# Nanobody edits against a Rhizobium starvation-inducible DNA-binding protein

Target, the starvation-inducible DNA-binding protein of an unclassified Rhizobium: MEEVWPEPKRITSGKKSTRLKVVETRNVAAALTGLIADFFALYLKTKNFRWHVSGSHFREYHLLLDEQSAQILAAVEPMAARVRKLGATTLRSVGHVARLQRLLDNDQHYLEPRQMIAELLDDNRQIVDLLREAYELCNDNGDFVSLNLISDFTDDAEGRAWVLLSITQDENDE

Starting nanobody, numbered sequentially rather than by an antibody scheme: QVQLQESGGGLVQAGGSLRLSCAASGSLDEDYRMGWYRQAPGKQREFVAISVEDYTSIAGSVKGRFTISRDNAKNTVYLQMNSLEPEDTAVYYCNVRQFLEKYWGQGTQVTVSA

This is the structural model for those sequences.
């Protein structure tokens, strides 16, 4: 079914309420939808690396990447539900994810486990930056409910990055 | 098949400005995305900016200094880079994504001297 983006009715009144206006709702919803796309991309990459990691740290990395991928995936539903509560639609397909994701895929046949960890560290740092961009937008638009979600996910991503960073520092090229 | 032509890089002193452009040609879908990524020596390629439909996003590290704009009639995206710092030194890559396809430009060097 083809859907055309309907123009929402503008609600105008003499007194402003604490409710978000239609335009402000669209801006926040778009930002959340972009984050969902990145979270799906990072989820899949984290699973890819989990499925393909090998070597002397196998069990450690296998468990870690399972835990991190689960945390990443758990953020998707609250963000998607928030987009719907704001009155907007969100991601519909793999192709939609691909157009909106800002993180890069990695389809290489082989990666060293330490390369996997280093890439995920960089990706989680980028996710923190993208979450902070969305935080500023929500704040500027007065959407404190979305701010609360973003704050929690930012802390989670910083935690993921911290663990990954600690691993790379133990493997310094000495 | 999509071809990308980047231009506008070069050497600039800290505090200066550059404007990158990337023209896309070939078989473009109506909803294709254009964006900019960069790769500094010894680092992985990182997100700088995207433009898709009515949505734009700028990396936090360059917000307020860089601006992305797009001319759909020319299938061209621009990255206006102001207040450049030595940390912005990198190869900047144009990127197009459409229906499960991804295309990269050859990259343009931006060097910011102290």
């Amino acid at each position: 079914m083809e859907e055309v983006w309907p123009e929402p009715k503008r609600i105008t009144s003499g007194k402003k309420s604490t409710r978000l206006k239609v335009v402000e709702t669209r801006n926040v919803a778009a930002a959340l939808t972009g984050l969902i796309a990145d979270f799906f991309a990072l989820y899949l990459k984290t699973k890819n690396f989990r499925w393909h990691v090998s070597g002397s740290h196998f069990r450690e990395y296998h468990l870690l990447l399972d835990e991190q991928s689960a945390q990443i995936l758990a953020a998707v539903e609250p963000m998607a539900a928030r987009v719907r509560k704001l009155g907007a639609t969100t991601l519909r397909s793999v192709g939609h994810v691909a157009r909106l994701q800002r993180l890069l895929d990695n389809d290489q046949h082989y990666l060293e486990p330490r390369q996997m960890i280093a890439e995920l560290l960089d990706d989680n740092r980028q996710i923190v930056d993208l979450l902070r961009e969305a935080y500023e937008l929500c704040n500027d638009n007065g959407d404190f409910v979305s701010l609360n979600l973003i704050s929690d996910f930012t802390d989670d991503a910083e935690g993921r990055a911290w663990v990954l960073l600690s691993i790379t520092q133990d493997e310094n090229d000495e | 098949q999509v071809q990308l032509q980047e231009s506008g890089g070069g050497l600039v002193q800290a505090g200066g400005s550059l404007r990158l452009s990337c023209a896309a040609s070939g078989s473009l879908d109506e909803d294709y995305r254009m964006g900019w990524y960069r790769q500094a020596p010894g680092k992985q390629r990182e997100f700088v900016a995207i433009s898709v439909e009515d949505y734009t996003s700028i990396a936090g590290s360059v917000k307020g200094r860089f601006t992305i704009s797009r001319d759909n009639a020319k299938n061209t995206v621009y990255l206006q880079m102001n207040s450049l710092e030595p940390e912005d030194t990198a190869v900047y890559y144009c990127n197009v994504r459409q229906f499960l396809e991804k295309y990269w430009g050859q990259g343009t060097q931006v060097t910011v001297s102290a």

Every structure and binding effect here was computed, not measured.

## Trial 1: E30->D

The binder's E30, in CDR1, had no lasting contact with the target. Shortening it was expected to leave the complex about as strong as before, so the starting design remained the running best. D30 made no lasting contact either, which probably explains the indifference.

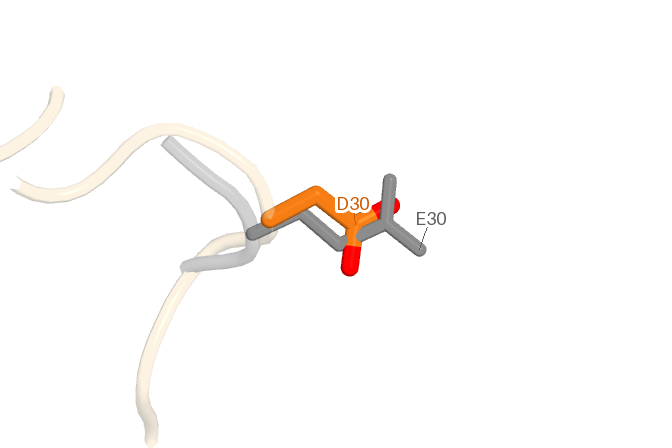
E30->D, with the old side chain gray and the new one orange; target residues, blue in other close-ups, are too distant to appear. In every panel, a dashed line is a polar contact in that particular model; the description keeps to bonds found in a majority of the models.

## Trial 2: Y55->A/I58->F/L100->G

In the binder's CDR2, Y55 lay against target A30 and hydrogen-bonded to target R102, while I58's backbone bonded to target E133. The binder's L100, in CDR3, grazed target V94 and G95.

Following these edits, predicted binding was impaired, and they were dropped. A55 and G100 lost touch with the target, F58 only brushed E133, and the binder shifted, its R97 no longer resting against target A98. Losing both CDR2 hydrogen bonds may have contributed.

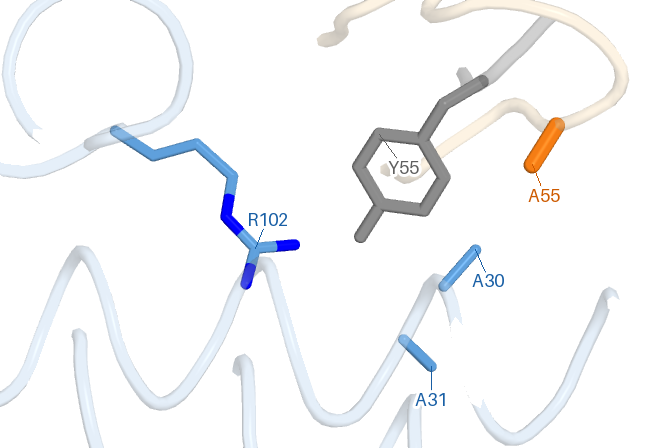
Y55->A beside target A30, A31 and R102.

## Trial 3: D31->P/I50->L/Y55->R

The binder's D31 formed a salt bridge with target R99, and its I50 and Y55 both touched target R102.

The prediction for this set was strongly affinity-reducing, and it was discarded. The variant could not be placed reliably, so contacts cannot explain the result. Removing an acid and adding an arginine near target arginines may have been electrostatically unfavorable.

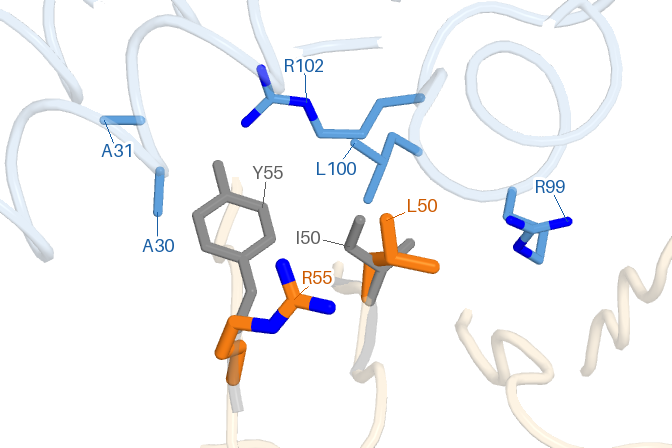
Y55->R and I50->L laid onto the earlier design's pose, with target A30, A31, R99, L100 and R102.

## Trial 4: R33->M/Y55->L

The binder's R33, in CDR1, hydrogen-bonded to the backbone of target Q101, and its Y55 spanned target A30 and R102.

Binding-wise, this variant was predicted to be improved, and it became the running best. M33 settled against target R99, while L55 lightly touched target A30, A31, G34, L100 and R102. The binder shifted and its R97 picked up the Q101 backbone bond. R97 also lost its packing against target A98, and the D31–R99 and R97–D105 binder–target salt bridges disappeared.

Methionine may suit the hydrocarbon stretch of R99 without repelling its charge, and leucine the largely nonpolar patch, but neither edit was tested alone.

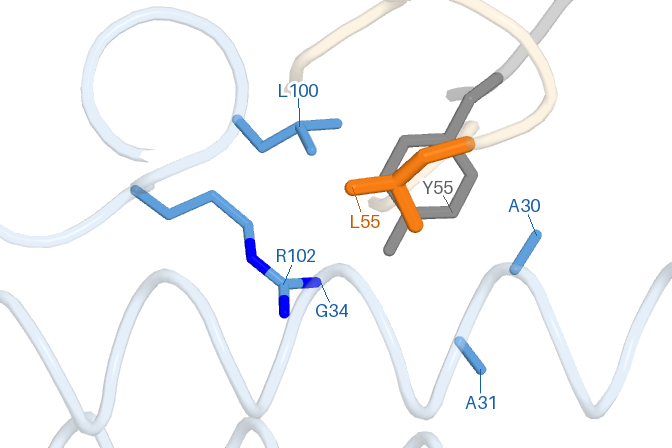
Y55->L among target A30, A31, G34, L100 and R102.

## Trial 5: D54->Y/R97->K

The binder's D54, in CDR2, now formed a salt bridge with target R26. Its R97, in CDR3, leaned on target Q101 and bonded to the backbones of target A98 and Q101.

These edits were expected to weaken the complex and were not kept. Y54 still touched and hydrogen-bonded to R26, but without a charge pair. K97 rested against target R99 and retained only the Q101 bond. As the binder moved, its L55 gained packing with target A31 and its S57 lost packing with target R102. Either edit could have been responsible.

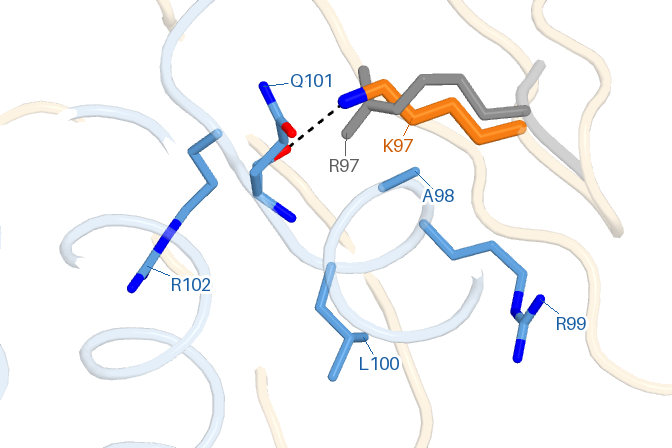
R97->K beside target A98, R99, L100, Q101 and R102.

## Trial 6: Y32->Q/D54->Y/R97->L

The binder's Y32, in CDR1, skimmed target R99. Its D54 paired with target R26, and its R97 held the target backbone at A98 and Q101.

Modelled binding was severely impaired afterwards, and the running best stood. Q32 and Y54 made no lasting contacts, L97 merely lay against R99, and the displaced binder's S57 again lost its packing with target R102. Leucine's side chain cannot donate hydrogen bonds, so giving those up along with the salt bridge was probably costly.

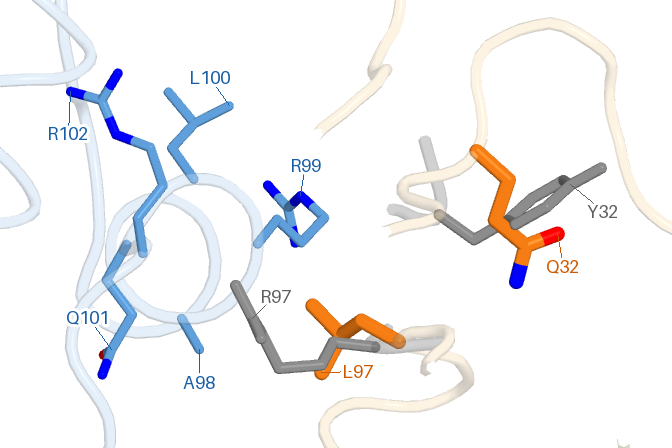
R97->L and Y32->Q near target A98, R99, L100, Q101 and R102.

## Trial 7: D54->W

This edit replaced only the binder aspartate paired with target R26. It was predicted to reduce affinity and was rejected.

W54 lay against target A30 and L100 instead, and the binder repositioned, its L55 gaining packing with A30 and its R97 with target R99. The extra packing apparently did not repay the lost salt bridge, which also fits both Y54 variants.

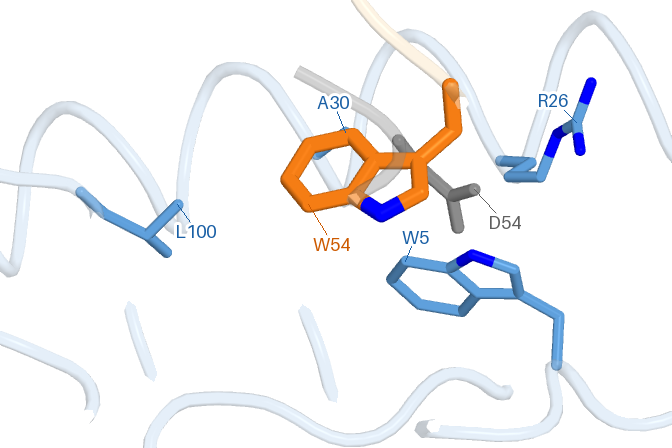
D54->W with target W5, R26, A30 and L100.

## Trial 8: S57->G/F99->L

The binder's S57, in CDR2, nestled against target R102 and hydrogen-bonded to both it and target E133. The binder's F99, in CDR3, had no persistent partner.

This variant's computed binding was much poorer, so it was set aside. G57 lost its contacts, the neighboring I58 lost its backbone bond to E133, and L99 only grazed target G95 and R99. The missing hydroxyl is the likelier cause, since it could link a basic and an acidic target residue.

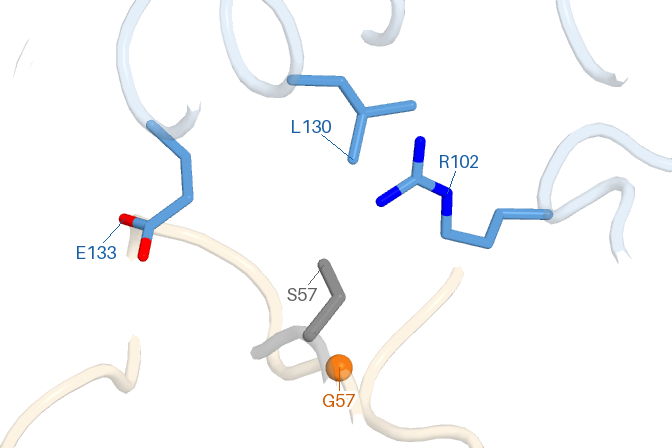
S57->G beside target R102, L130 and E133.

## Trial 9: I58->V

The binder's I58 bonded to target E133 through its backbone. Trimming it was expected to leave the complex essentially unchanged, and the running best kept isoleucine. V58 preserved the bond, presumably because a similar beta-branched side chain left the backbone in place.

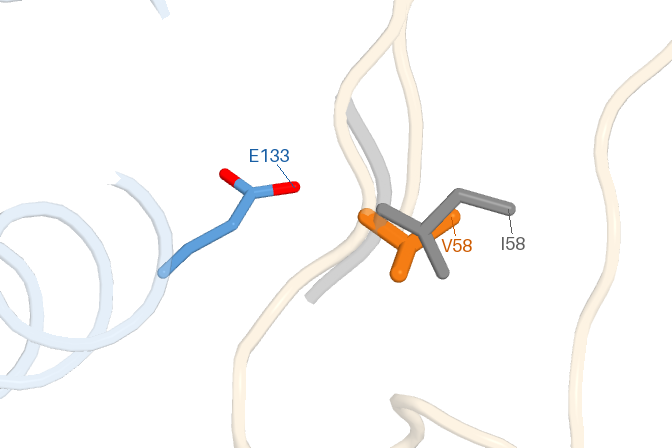
I58->V next to target E133.

## Trial 10: T56->I

The binder's T56, in CDR2, only just reached target E133. After the edit, the complex showed improved predicted binding, making this the running best.

I56 touched E133 just as lightly, while the binder's R97 gained packing with target R99. The local contacts do not explain the gain, so the effect may have been indirect.

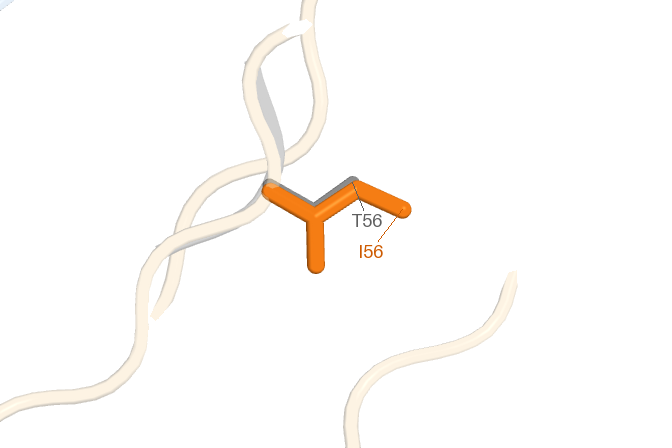
T56->I, with no target residue near enough to draw.

## Trial 11: E53->G/S57->D/I58->V

In the binder's CDR2, E53 lay against and hydrogen-bonded to target H96, S57 linked target R102 and E133, and I58's backbone held E133.

The set was modelled as sharply affinity-reducing and was dropped. G53 and V58 lost touch with the target, while D57 formed a salt bridge with R102 and met target R26. The binder slid, its Q44 settling against target D122, but its D54 and K63 lost salt bridges to target R26 and E136, and its R97 lost packing with target R99. Aspartate may have repelled E133, although losing the H96 contact could matter as much.

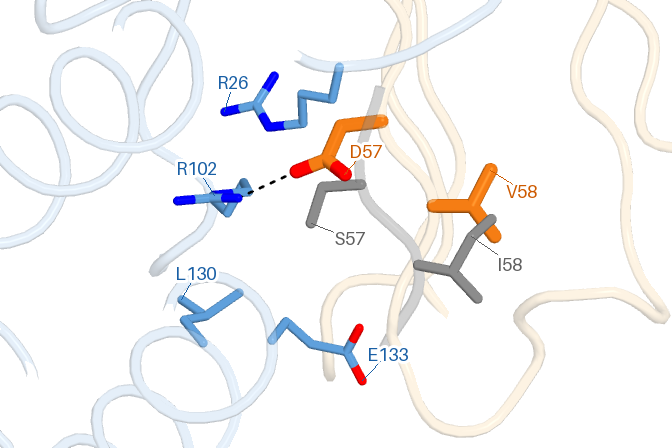
S57->D and I58->V with target R26, R102, L130 and E133.

## Trial 12: D31->Y/L55->F

The binder's D31 now had a backbone hydrogen bond with target R99, and its L55 sat loosely on the target patch around A30.

Predicted binding was far weaker, and neither edit was kept. Y31 only brushed R99. F55 pressed against target A30 and A31, and the binder's K63 gained a salt bridge to target E133. However, the binder's E53 let go of target H96 and its S57 lost packing with target R102. A ring may have disturbed the neighboring CDR2 contacts, though Y31 could share the blame.

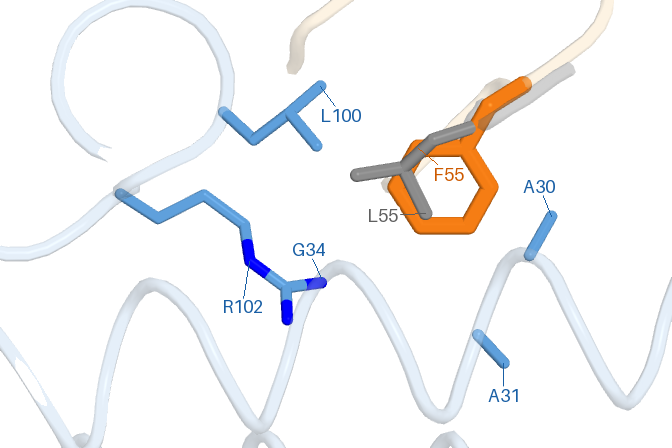
L55->F among target A30, A31, G34, L100 and R102.

## Trial 13: I50->L/R97->W/K102->H

The binder's I50 rested against target R102, its R97 engaged target A98, R99 and Q101, and its CDR3 residue K102 paired with target D105.

These edits were expected to weaken the complex greatly and were discarded. No dependable binding arrangement emerged, leaving no contacts to interpret. Tryptophan may have been too bulky, and a mostly neutral histidine would replace lysine's charge poorly.

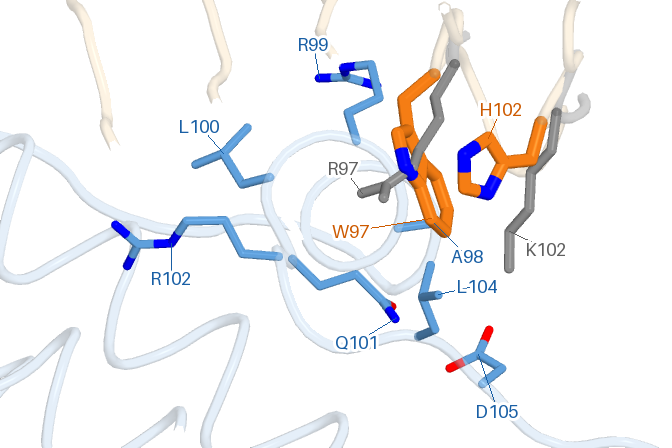
R97->W and K102->H overlaid on the earlier design's pose, with target A98, R99, L100, Q101, R102, L104 and D105.

## Trial 14: I58->V/R97->K/F99->G

The binder's I58 held target E133 by its backbone, its R97 bonded to the target backbone at A98 and Q101, and its F99 still lacked a lasting contact.

Following these edits, modelled binding improved, and the variant became the running best. V58 and K97 preserved those hydrogen bonds, and K97 stayed against target R99. G99 lightly touched target G95, A98 and R99, while the binder's L100 gained packing with target V94. Glycine may have let CDR3 settle closer, but no trial isolated it.

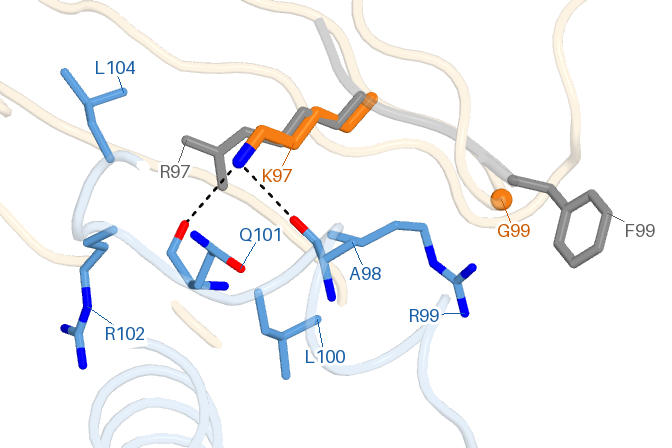
R97->K and F99->G near target A98, R99, L100, Q101, R102 and L104.

## Trial 15: D31->Y/G99->V

The binder's D31 and G99 both skimmed target R99, with G99 also brushing target G95 and A98.

The pair was predicted to reduce affinity and was not kept. Y31 and V99 only grazed R99, and the binder's L100 lost its packing with target V94. Valine may have hindered CDR3's approach, though Y31's effect cannot be separated.

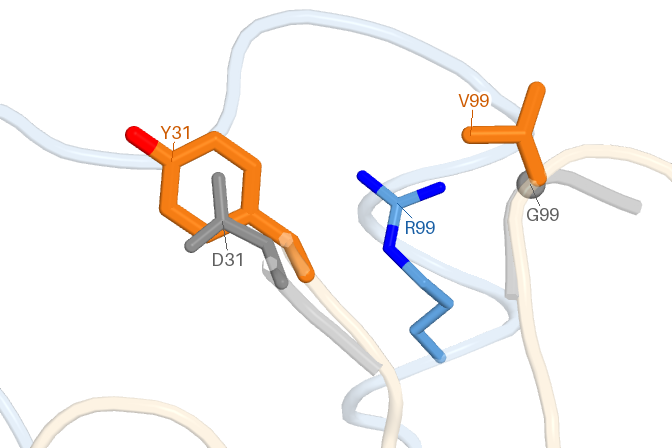
G99->V and D31->Y beside target R99.

## What this target wants from a binder

The best design came from trial 14 and carried R33->M/Y55->L/T56->I/I58->V/R97->K/F99->G. Its predicted binding was far better than the starting design's, with a confidently modelled interface.

Final nanobody: QVQLQESGGGLVQAGGSLRLSCAASGSLDEDYMMGWYRQAPGKQREFVAISVEDLISVAGSVKGRFTISRDNAKNTVYLQMNSLEPEDTAVYYCNVKQGLEKYWGQGTQVTVSA

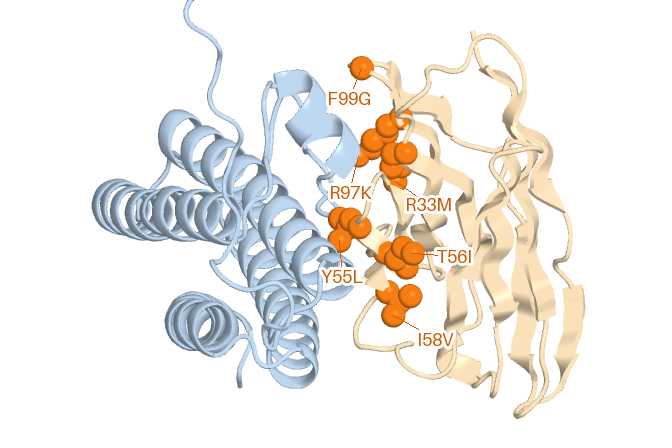
The final complex, with the target pale blue, the binder pale orange and side chains that differ from the start as orange spheres.

In the binder's CDR2, the predictions favor an acid at 54 facing target R26, glutamate at 53 against target H96, and serine at 57 linking target R102 and E133. They also favor leucine at 55, isoleucine at 56, and isoleucine or valine at 58, whose backbone holds E133.

Elsewhere on the binder, they favor methionine at 33 against target R99, lysine or arginine at 97 bonding to the target backbone at A98 and Q101, and glycine at 99, with L100 against target V94 and G95. Much of this evidence came from combined edits.

The binder's Y37, F47 and I50 also met target R102, its V52 met target L100, and its Y37, R45 and W104 covered target L104. Its K63 and K102 paired with target E136 and D105. None of these binder residues was changed alone.

The predictions argue most directly against trading the binder's acid at 54 for an aromatic ring. Variants with glycine or aspartate at 57, leucine or tryptophan at 97, leucine at 50, phenylalanine at 55 or tyrosine at 31 were also disfavored, though always alongside other edits.